# Designing a minibinder for a Pseudomonas flavin-dependent oxidoreductase

Exposed protein backbone needs hydrogen-bond partners, hydrophobic side chains need cover, and charged groups give up water reluctantly. A binder must reconcile all three at this site on an LLM class flavin-dependent oxidoreductase from Pseudomonas aeruginosa. Every structure and outcome here comes from computation, with no measured affinity behind it.

Target sequence: MSIELRGGVRASAVIGDSAFARQAARFLPDTRSRAVSAFDIQQKARLEEADGLDGALFTVSAAWPDPWLVAGWALAAAPRLRATVAHRPGSAQPTVAARALATLDGLSNGRAGVHLVIGSSDADVRRDGDFADKDERYRRAVEYLEVFTRALESREPFDYHGEFYRLEDAGSGFLPIQRPRRRYPLAAPRRRHNAWRCASPTSTPATSPAPRRPRSSSAG

Starting minibinder, 65 residues: MSLFSRYVVLEVDISKLPKDDSDKPKPLIIFDEDGEFVKTVYIPPNYLNRGYNRILYIWIDLDDD

Backbone model:
């Protein structure tokens, strides 16, 4: 069982020590930062690379800069950094998303990955015009994953005829190049996922109380 | 799906970790769905000292053996 530690990289330019940066940081959960700074992205990417983590997560929200583009700037600036891009099924066609991943992977010489985020809040997906309920989004995501997987693996064109997606002569043969091939993360079933936790050790040398369950809700 | 592994992703609030002036890596203990010990992982000390990296994710590959 492998375990990886990853940081987060966002395009926000509002984190720093100045009085202005501290004032602006009060708006980070409110997503009101409007600045996209190539310097800030590159600086954060170099710090993630230097800090000895296994890679960086590029998180997604309808209120944030595009994580694919942010990852592109980050990986160009930090040549050993690995990236995982959080991506919502349905925010783009699955073949478009597959090309984005394959392109980032090629540009980074095999350092790109993807995390499909299915459990996004209704409010966040509605900001991008997705009014499907959570059950419909899960059913649609099953088809999305099938098409996305075929587009990442197939050297030949393919057809797909599903409830949510219909494709003819799909796929470009433009595939990820990563070596060794790493599997992309997919969230475990919610029941299992939410039962896992971590804790700091107590200083008591003779006993270890059961730790409190960590918060599980903000990935993606 | 051979392209994907099932993962658990834990988000860590770094501000709740014990304060420590040492430059040593900081331990976190991982427990599974049954409350059983899995592994101790170590946060690099440089990560804890940077104001920009307040979000830490622990990615646990359930399909990797």
């Amino acid at each position: 069982m492998s375990i990886e530690l990853r940081g987060g990289v966002r395009a926000s330019a509002v984190i720093g020590d100045s009085a202005f940066a501290r004032q602006a940081a009060r708006f980070l959960p409110d997503t009101r930062s409007r600045a996209v700074s190539a310097f800030d992205i590159q600086q954060k990417a170099r710090l993630e690379e230097a800090d000895g983590l296994d890679g960086a997560l590029f998180t997604v929200s309808a209120a944030w800069p595009d994580p694919w583009l942010v990852a592109g700037w980050a990986l160009a600036a930090a040549p050993r950094l690995r990236a995982t891009v959080a991506h919502r099924p349905g925010s783009a066609q699955p073949t478009v998303a597959a090309r984005a991943l394959a392109t980032l992977d090629g540009l980074s010489n095999g350092r790109a990955g993807v995390h499909l985020v299915i459990g996004s809040s209704d409010a966040d997906v509605r900001r991008d015009g997705d009014f499907a309920d959570k059950d419909e989004r899960y059913r649609r995501a099953v088809e999305y994953l099938e098409v996305f997987t075929r587009a990442l693996e197939s050297r030949e064109p393919f057809d797909y005829h599903g409830e949510f997606y219909r494709l003819e002569d799909a796929g470009s043969g433009f595939l990820p190049i990563q070596r060794p091939r790493r599997r992309y993360p997919l969230a475990a079933p919610r029941r299992r996922h939410n039962a896992w936790r971590c804790a700091s050790p107590t200083s008591t040398p003779a006993t270890s109380p059961a730790p409190r369950r960590p918060r599980s809700s903000s990935a993606g | 799906m051979s392209l994907f592994s099932r993962y658990v992703v834990l988000e860590v609030d770094i501000s709740k970790l014990p304060k420590d002036d040492s430059d040593k890596p900081k331990p976190l203990i991982i427990f599974d769905e049954d409350g059983e010990f899995v592994k101790t992982v170590y946060i690099p000390p440089n990560y804890l000292n940077r104001g920009y990296n307040r979000i830490l994710y622990i990615w646990i590959d359930l399909d990797d053996d």

Each variant is compared with its parent, the best design so far, and substitutions are carried forward only when they improve on it.

## 1. E33L

The E33L variant is predicted to bind more weakly than the starting design. In the parent, binder Glu33 sits in a loop, forming a salt bridge with target Arg192 and a hydrogen bond with target Trp196. A leucine side chain can make neither, which may explain the loss. The variant has no reliable modelled placement, so its contacts are unknown. Glu33 stays.

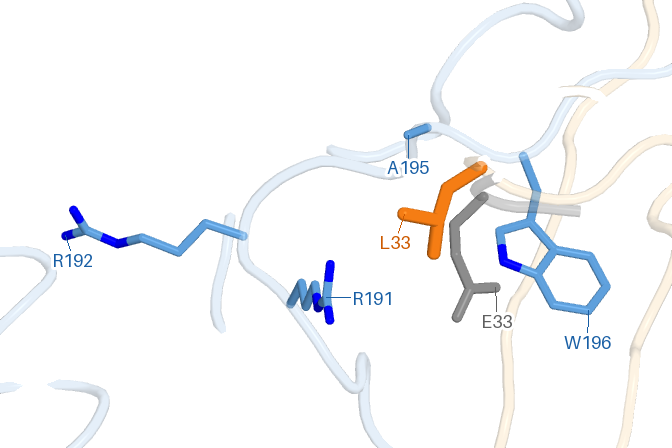
E33L, with the old side chain in gray, the new one in orange, and target Arg191, Arg192, Ala195 and Trp196 in blue. Each close-up shows one of several predicted models, with close polar atoms joined by dashes; some don't hold up in repeat predictions, and the text doesn't count them.

## 2. L3F and Y52D

Together, L3F and Y52D are predicted to destabilize the complex. Both lie in binder loops. Leu3 rests against target Thr149, Leu152, Glu153 and Tyr184, and shares a backbone hydrogen bond with Tyr184, while binder Tyr52 has no persistent partner.

Phenylalanine may be too bulky for the leucine's place, but the variant cannot be positioned with confidence, and the new aspartate could also be responsible. Neither substitution is kept.

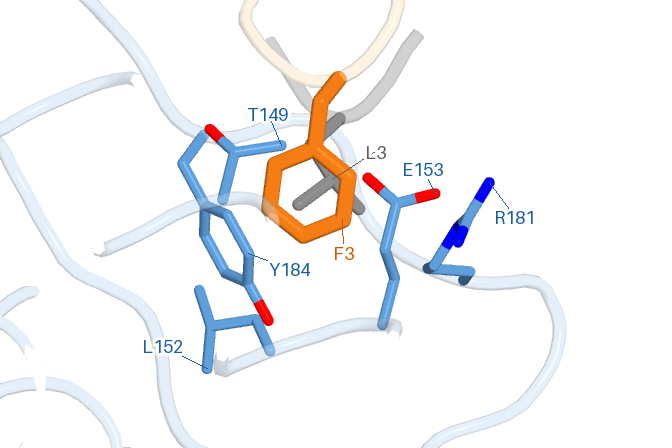
L3F beside target Thr149, Leu152, Glu153, Arg181 and Tyr184.

## 3. I29E

Predicted binding is essentially unchanged by I29E. In the binder's second strand, either residue hydrogen-bonds through its backbone to target Ala199 and leans on target Pro201. Elsewhere, binder Ser5 gains a hydrogen bond to target Arg183. Backbone pairing needs no particular side chain, which probably explains the tolerance for a charge. The parent is retained.

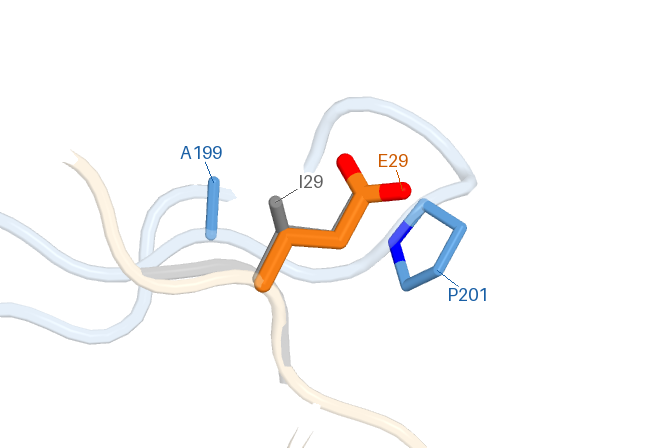
I29E with target Ala199 and Pro201.

## 4. N53H

N53H makes no appreciable difference to predicted stability. Neither asparagine nor histidine at this binder loop position holds a lasting contact with the target, so there seems little to gain or lose. Binder Tyr57 picks up a contact with target Gly8, without evident benefit. Asn53 remains.

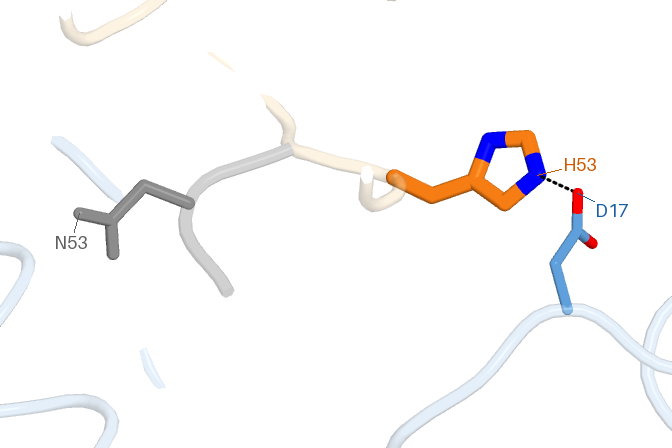
N53H near target Asp17, with the old binder superimposed on the new pose.

## 5. W59F

With W59F, the binder is predicted to bind more tightly. Its Trp59, in the fourth strand, pairs with the backbone of target Glu4 and packs against target Glu4, Arg6, Leu57, His115 and Pro185. Phenylalanine preserves all of this except the packing on Glu4.

Nearby, binder Tyr57 now reaches target Gly8 and Thr59. Binder Ser2 gains a hydrogen bond to target Glu153, while binder Asp64 loses its backbone bond to target Met1. The smaller ring may let the strand settle more closely while still covering nonpolar surface. This variant becomes the parent.

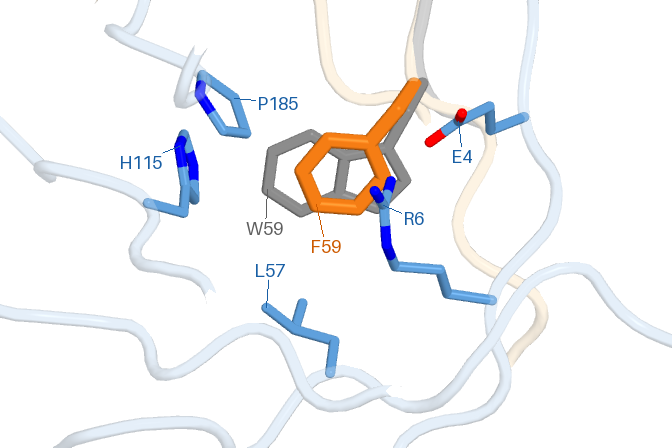
W59F among target Glu4, Arg6, Leu57, His115 and Pro185.

## 6. F4Y and I55V

The variant combining F4Y and I55V is predicted to bind more weakly. Phe4, in the binder's first strand, nestles among target Leu116, Leu145, Phe148, Tyr184 and Leu186. Tyrosine loses touch with Leu116 and Phe148. At binder position 55, in the fourth strand, both isoleucine and valine only graze the target.

The cost of burying a hydroxyl in a hydrophobic pocket is a plausible cause, although the two substitutions are not tested separately. Both are dropped.

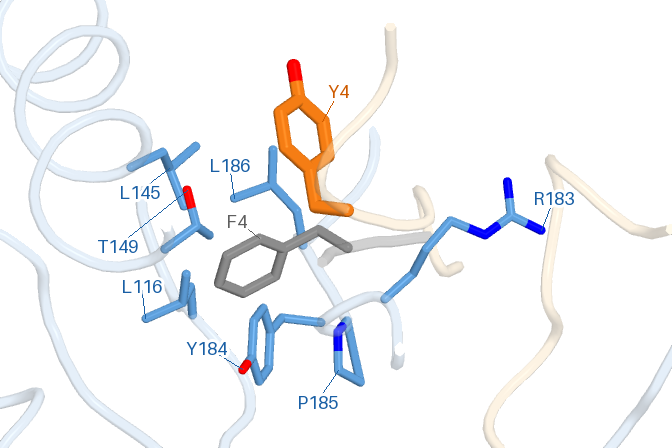
F4Y with target residues including Leu116, Leu145, Tyr184 and Leu186.

## 7. Y7L

Y7L leaves predicted binding about where it was. This first-strand binder position keeps its backbone bonds to target Leu186 and Ala188 and its contact with Pro185, and leucine adds packing against target His115 and Leu186. Meanwhile, binder Leu3 trades target Thr149 and Leu152 for Leu145 and Glu146. The gains and losses may cancel, and the ring appears dispensable in this parent. Tyr7 stays.

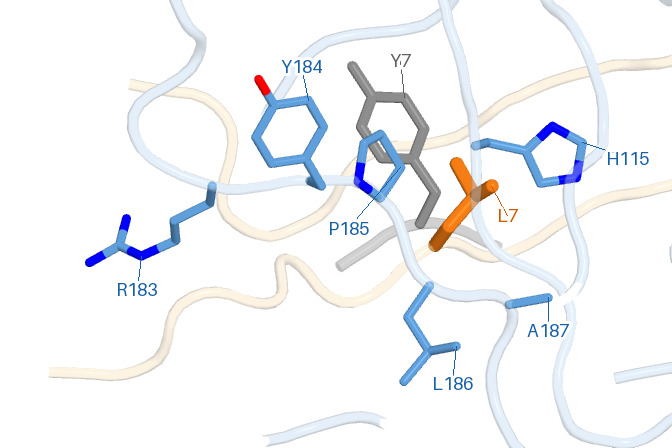
Y7L alongside target His115, Pro185, Leu186 and their neighbours.

## 8. R50V

R50V is predicted to stabilize the complex. In the parent, the binder's loop residue Arg50 forms a salt bridge with target Asp51, and both touches target Leu47 and hydrogen-bonds to its backbone. Valine keeps only the packing against Leu47. Among other shifts, binder Ile55 gains a backbone bond to target Gly8, and binder Ser5 a hydrogen bond to target Arg183.

An exposed salt bridge often yields little net energy, because both charges must shed water. A compact hydrophobic group may suit this helix face better, or allow the adjoining strand to pair further. R50V joins W59F in the parent.

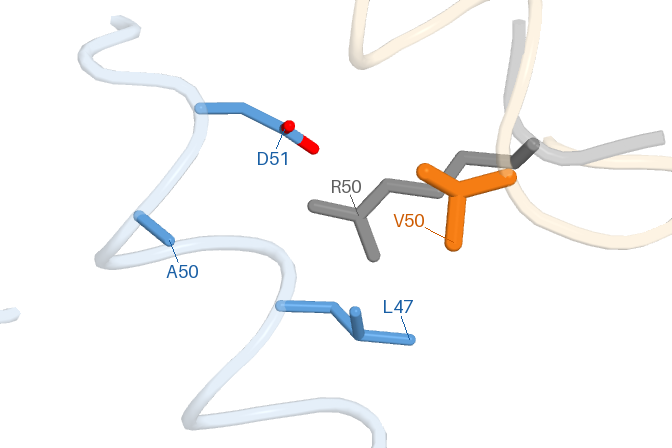
R50V facing target Leu47, Ala50 and Asp51.

## 9. L10Y

Weaker binding is predicted for L10Y. Leu10, in the binder's first strand, lies against target Trp196, Arg197 and Cys198, whereas tyrosine merely brushes target Arg192, His193 and Asn194. Binder Val8 also loses its packing against target His193 and Trp196. The larger, more polar side chain probably fails to fit and disturbs its neighbours. Leu10 is retained.

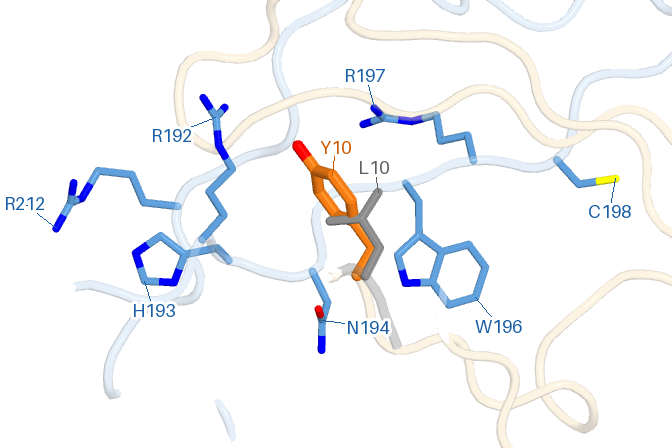
L10Y with target Arg192, His193, Asn194, Trp196, Arg197 and Cys198.

## 10. D64Q

The D64Q variant is predicted to bind about as tightly as the parent. Near the binder's C terminus, Asp64 touches target Ser2 and hydrogen-bonds to its backbone. Glutamine keeps the contact without the bond, while the binder's own Ser2 gains a hydrogen bond to target Glu153. Such bonds near chain ends may be worth little. The substitution is not kept.

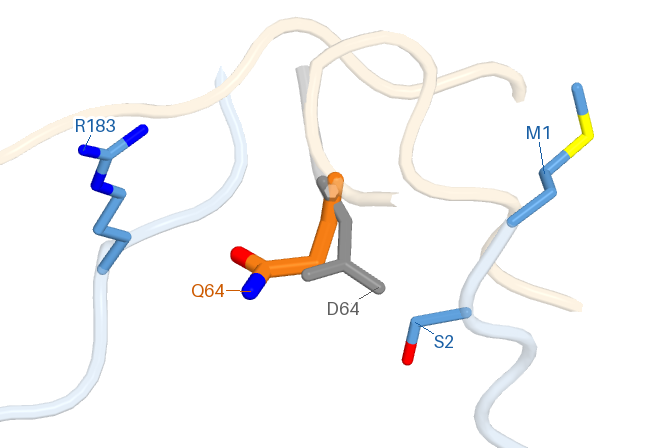
D64Q near target Met1, Ser2 and Arg183.

## 11. Y47H

Y47H is predicted to destabilize the complex. From a binder loop, Tyr47 spans target Gly7, Asp51 and Leu53, but histidine reaches only Asp51. Binder Leu28 also loses contact with target Ser200. The smaller, more polar ring likely covers this patch less well, and the parent keeps Tyr47.

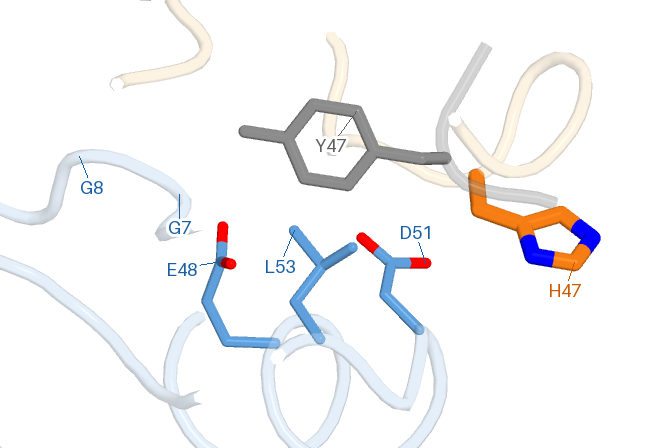
Y47H beside target Gly7, Gly8, Glu48, Asp51 and Leu53.

## 12. N53P

The predicted effect of N53P is neutral. Binder Asn53 makes only glancing contact with target Arg26 in this parent, and proline finds no regular partner. The loop appears to accept proline's restricted backbone, and, as with histidine, the position seems to contribute little to the interface. The parent stands.

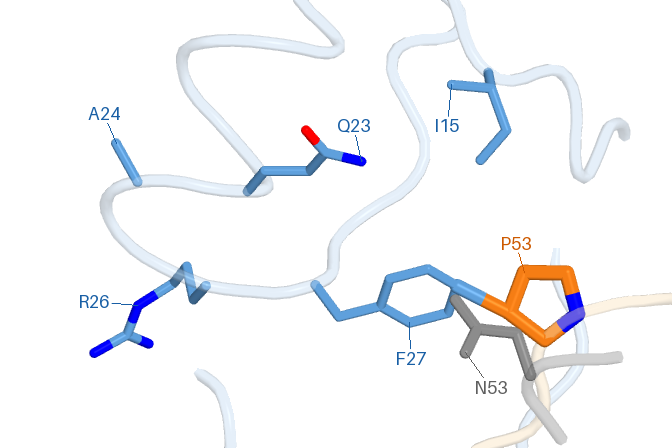
N53P with target Ile15, Gln23, Ala24, Arg26 and Phe27.

## 13. S5R and D61N

Carrying both S5R and D61N, the variant is predicted to bind more tightly. In the binder's first strand, Arg5 keeps serine's backbone bonds to target Tyr184 and Leu186 and still packs against target Arg183, but it loses the hydrogen bond to Arg183 and brings a like charge close. In the fourth strand, Asn61 retains aspartate's backbone bond to target Ser2.

Elsewhere, binder Tyr7 gains packing and a hydrogen bond with target Glu4, while some packing on target Ile3, Leu5 and Glu153 is lost. These contacts do not clearly explain the improvement, and neither substitution can be credited alone. Both enter the parent.

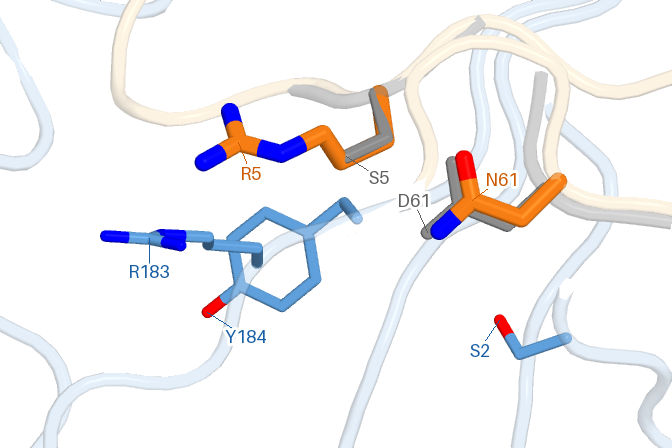
S5R and D61N with target Ser2, Arg183 and Tyr184.

## 14. I29E

Made in the current parent, I29E has no clear effect on predicted binding. Glutamate again preserves the backbone bond to target Ala199 and the contact with target Pro201, though binder Glu33 loses its packing against target Arg192. Agreement across two parents suggests that binder position 29 works mainly through its backbone. Ile29 remains.

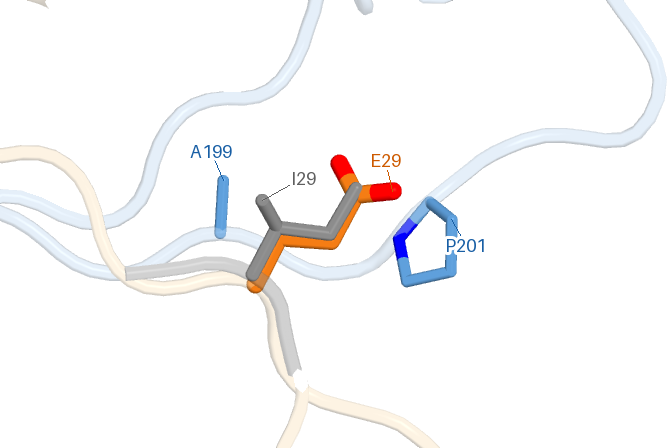
I29E next to target Ala199 and Pro201.

## 15. D32Y and E33S

The pair D32Y and E33S is predicted to destabilize the complex. In the parent's loop, Asp32 and Glu33 both rest on target Trp196, and Glu33 also hydrogen-bonds to it and forms a salt bridge with target Arg192. In the variant, Tyr32 meets target Met1, Arg191 and Asn194, while Ser33 hydrogen-bonds to the latter two.

The binder shifts, and its Val8 loses target His193 and Trp196. Together with E33L, this suggests that the glutamate helps anchor the loop, although the tyrosine may share the blame. Neither substitution is carried forward.

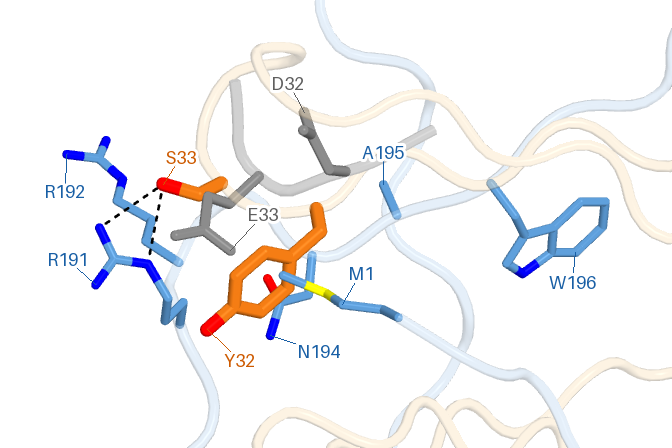
D32Y and E33S among target Met1, Arg191, Arg192, Asn194, Ala195 and Trp196.

## What this target wants from a binder

The best design is variant 13, which carries S5R, R50V, W59F and D61N. It is predicted to bind far more tightly than the starting design, and its interface is modelled with confidence.

Final sequence: MSLFRRYVVLEVDISKLPKDDSDKPKPLIIFDEDGEFVKTVYIPPNYLNVGYNRILYIFINLDDD

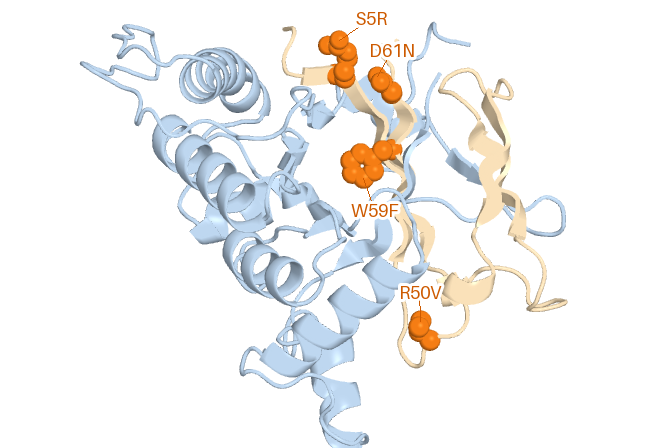
The final complex, with the target in pale blue, the binder in pale orange and the side chains that differ from the start as orange spheres.

The predictions favor backbone pairing along the binder's first, second and fourth strands, supported by well-fitted hydrophobic side chains. On the binder, that means leucine at 10 against target Trp196, tyrosine at 47 over target Leu53, phenylalanine in preference to tryptophan at 59, and valine in preference to arginine at 50. They also favor glutamate at 33, facing target Arg192 and Trp196. Support for binder Leu3, Phe4, Arg5 and Asn61 comes only from paired substitutions.

Binder positions 7, 29, 53 and 64 tolerate the replacements tried. The changes to avoid, by these predictions, are removing the carboxylate at 33, putting tyrosine at 10 or histidine at 47, and probably adding a hydroxyl to the ring at 4.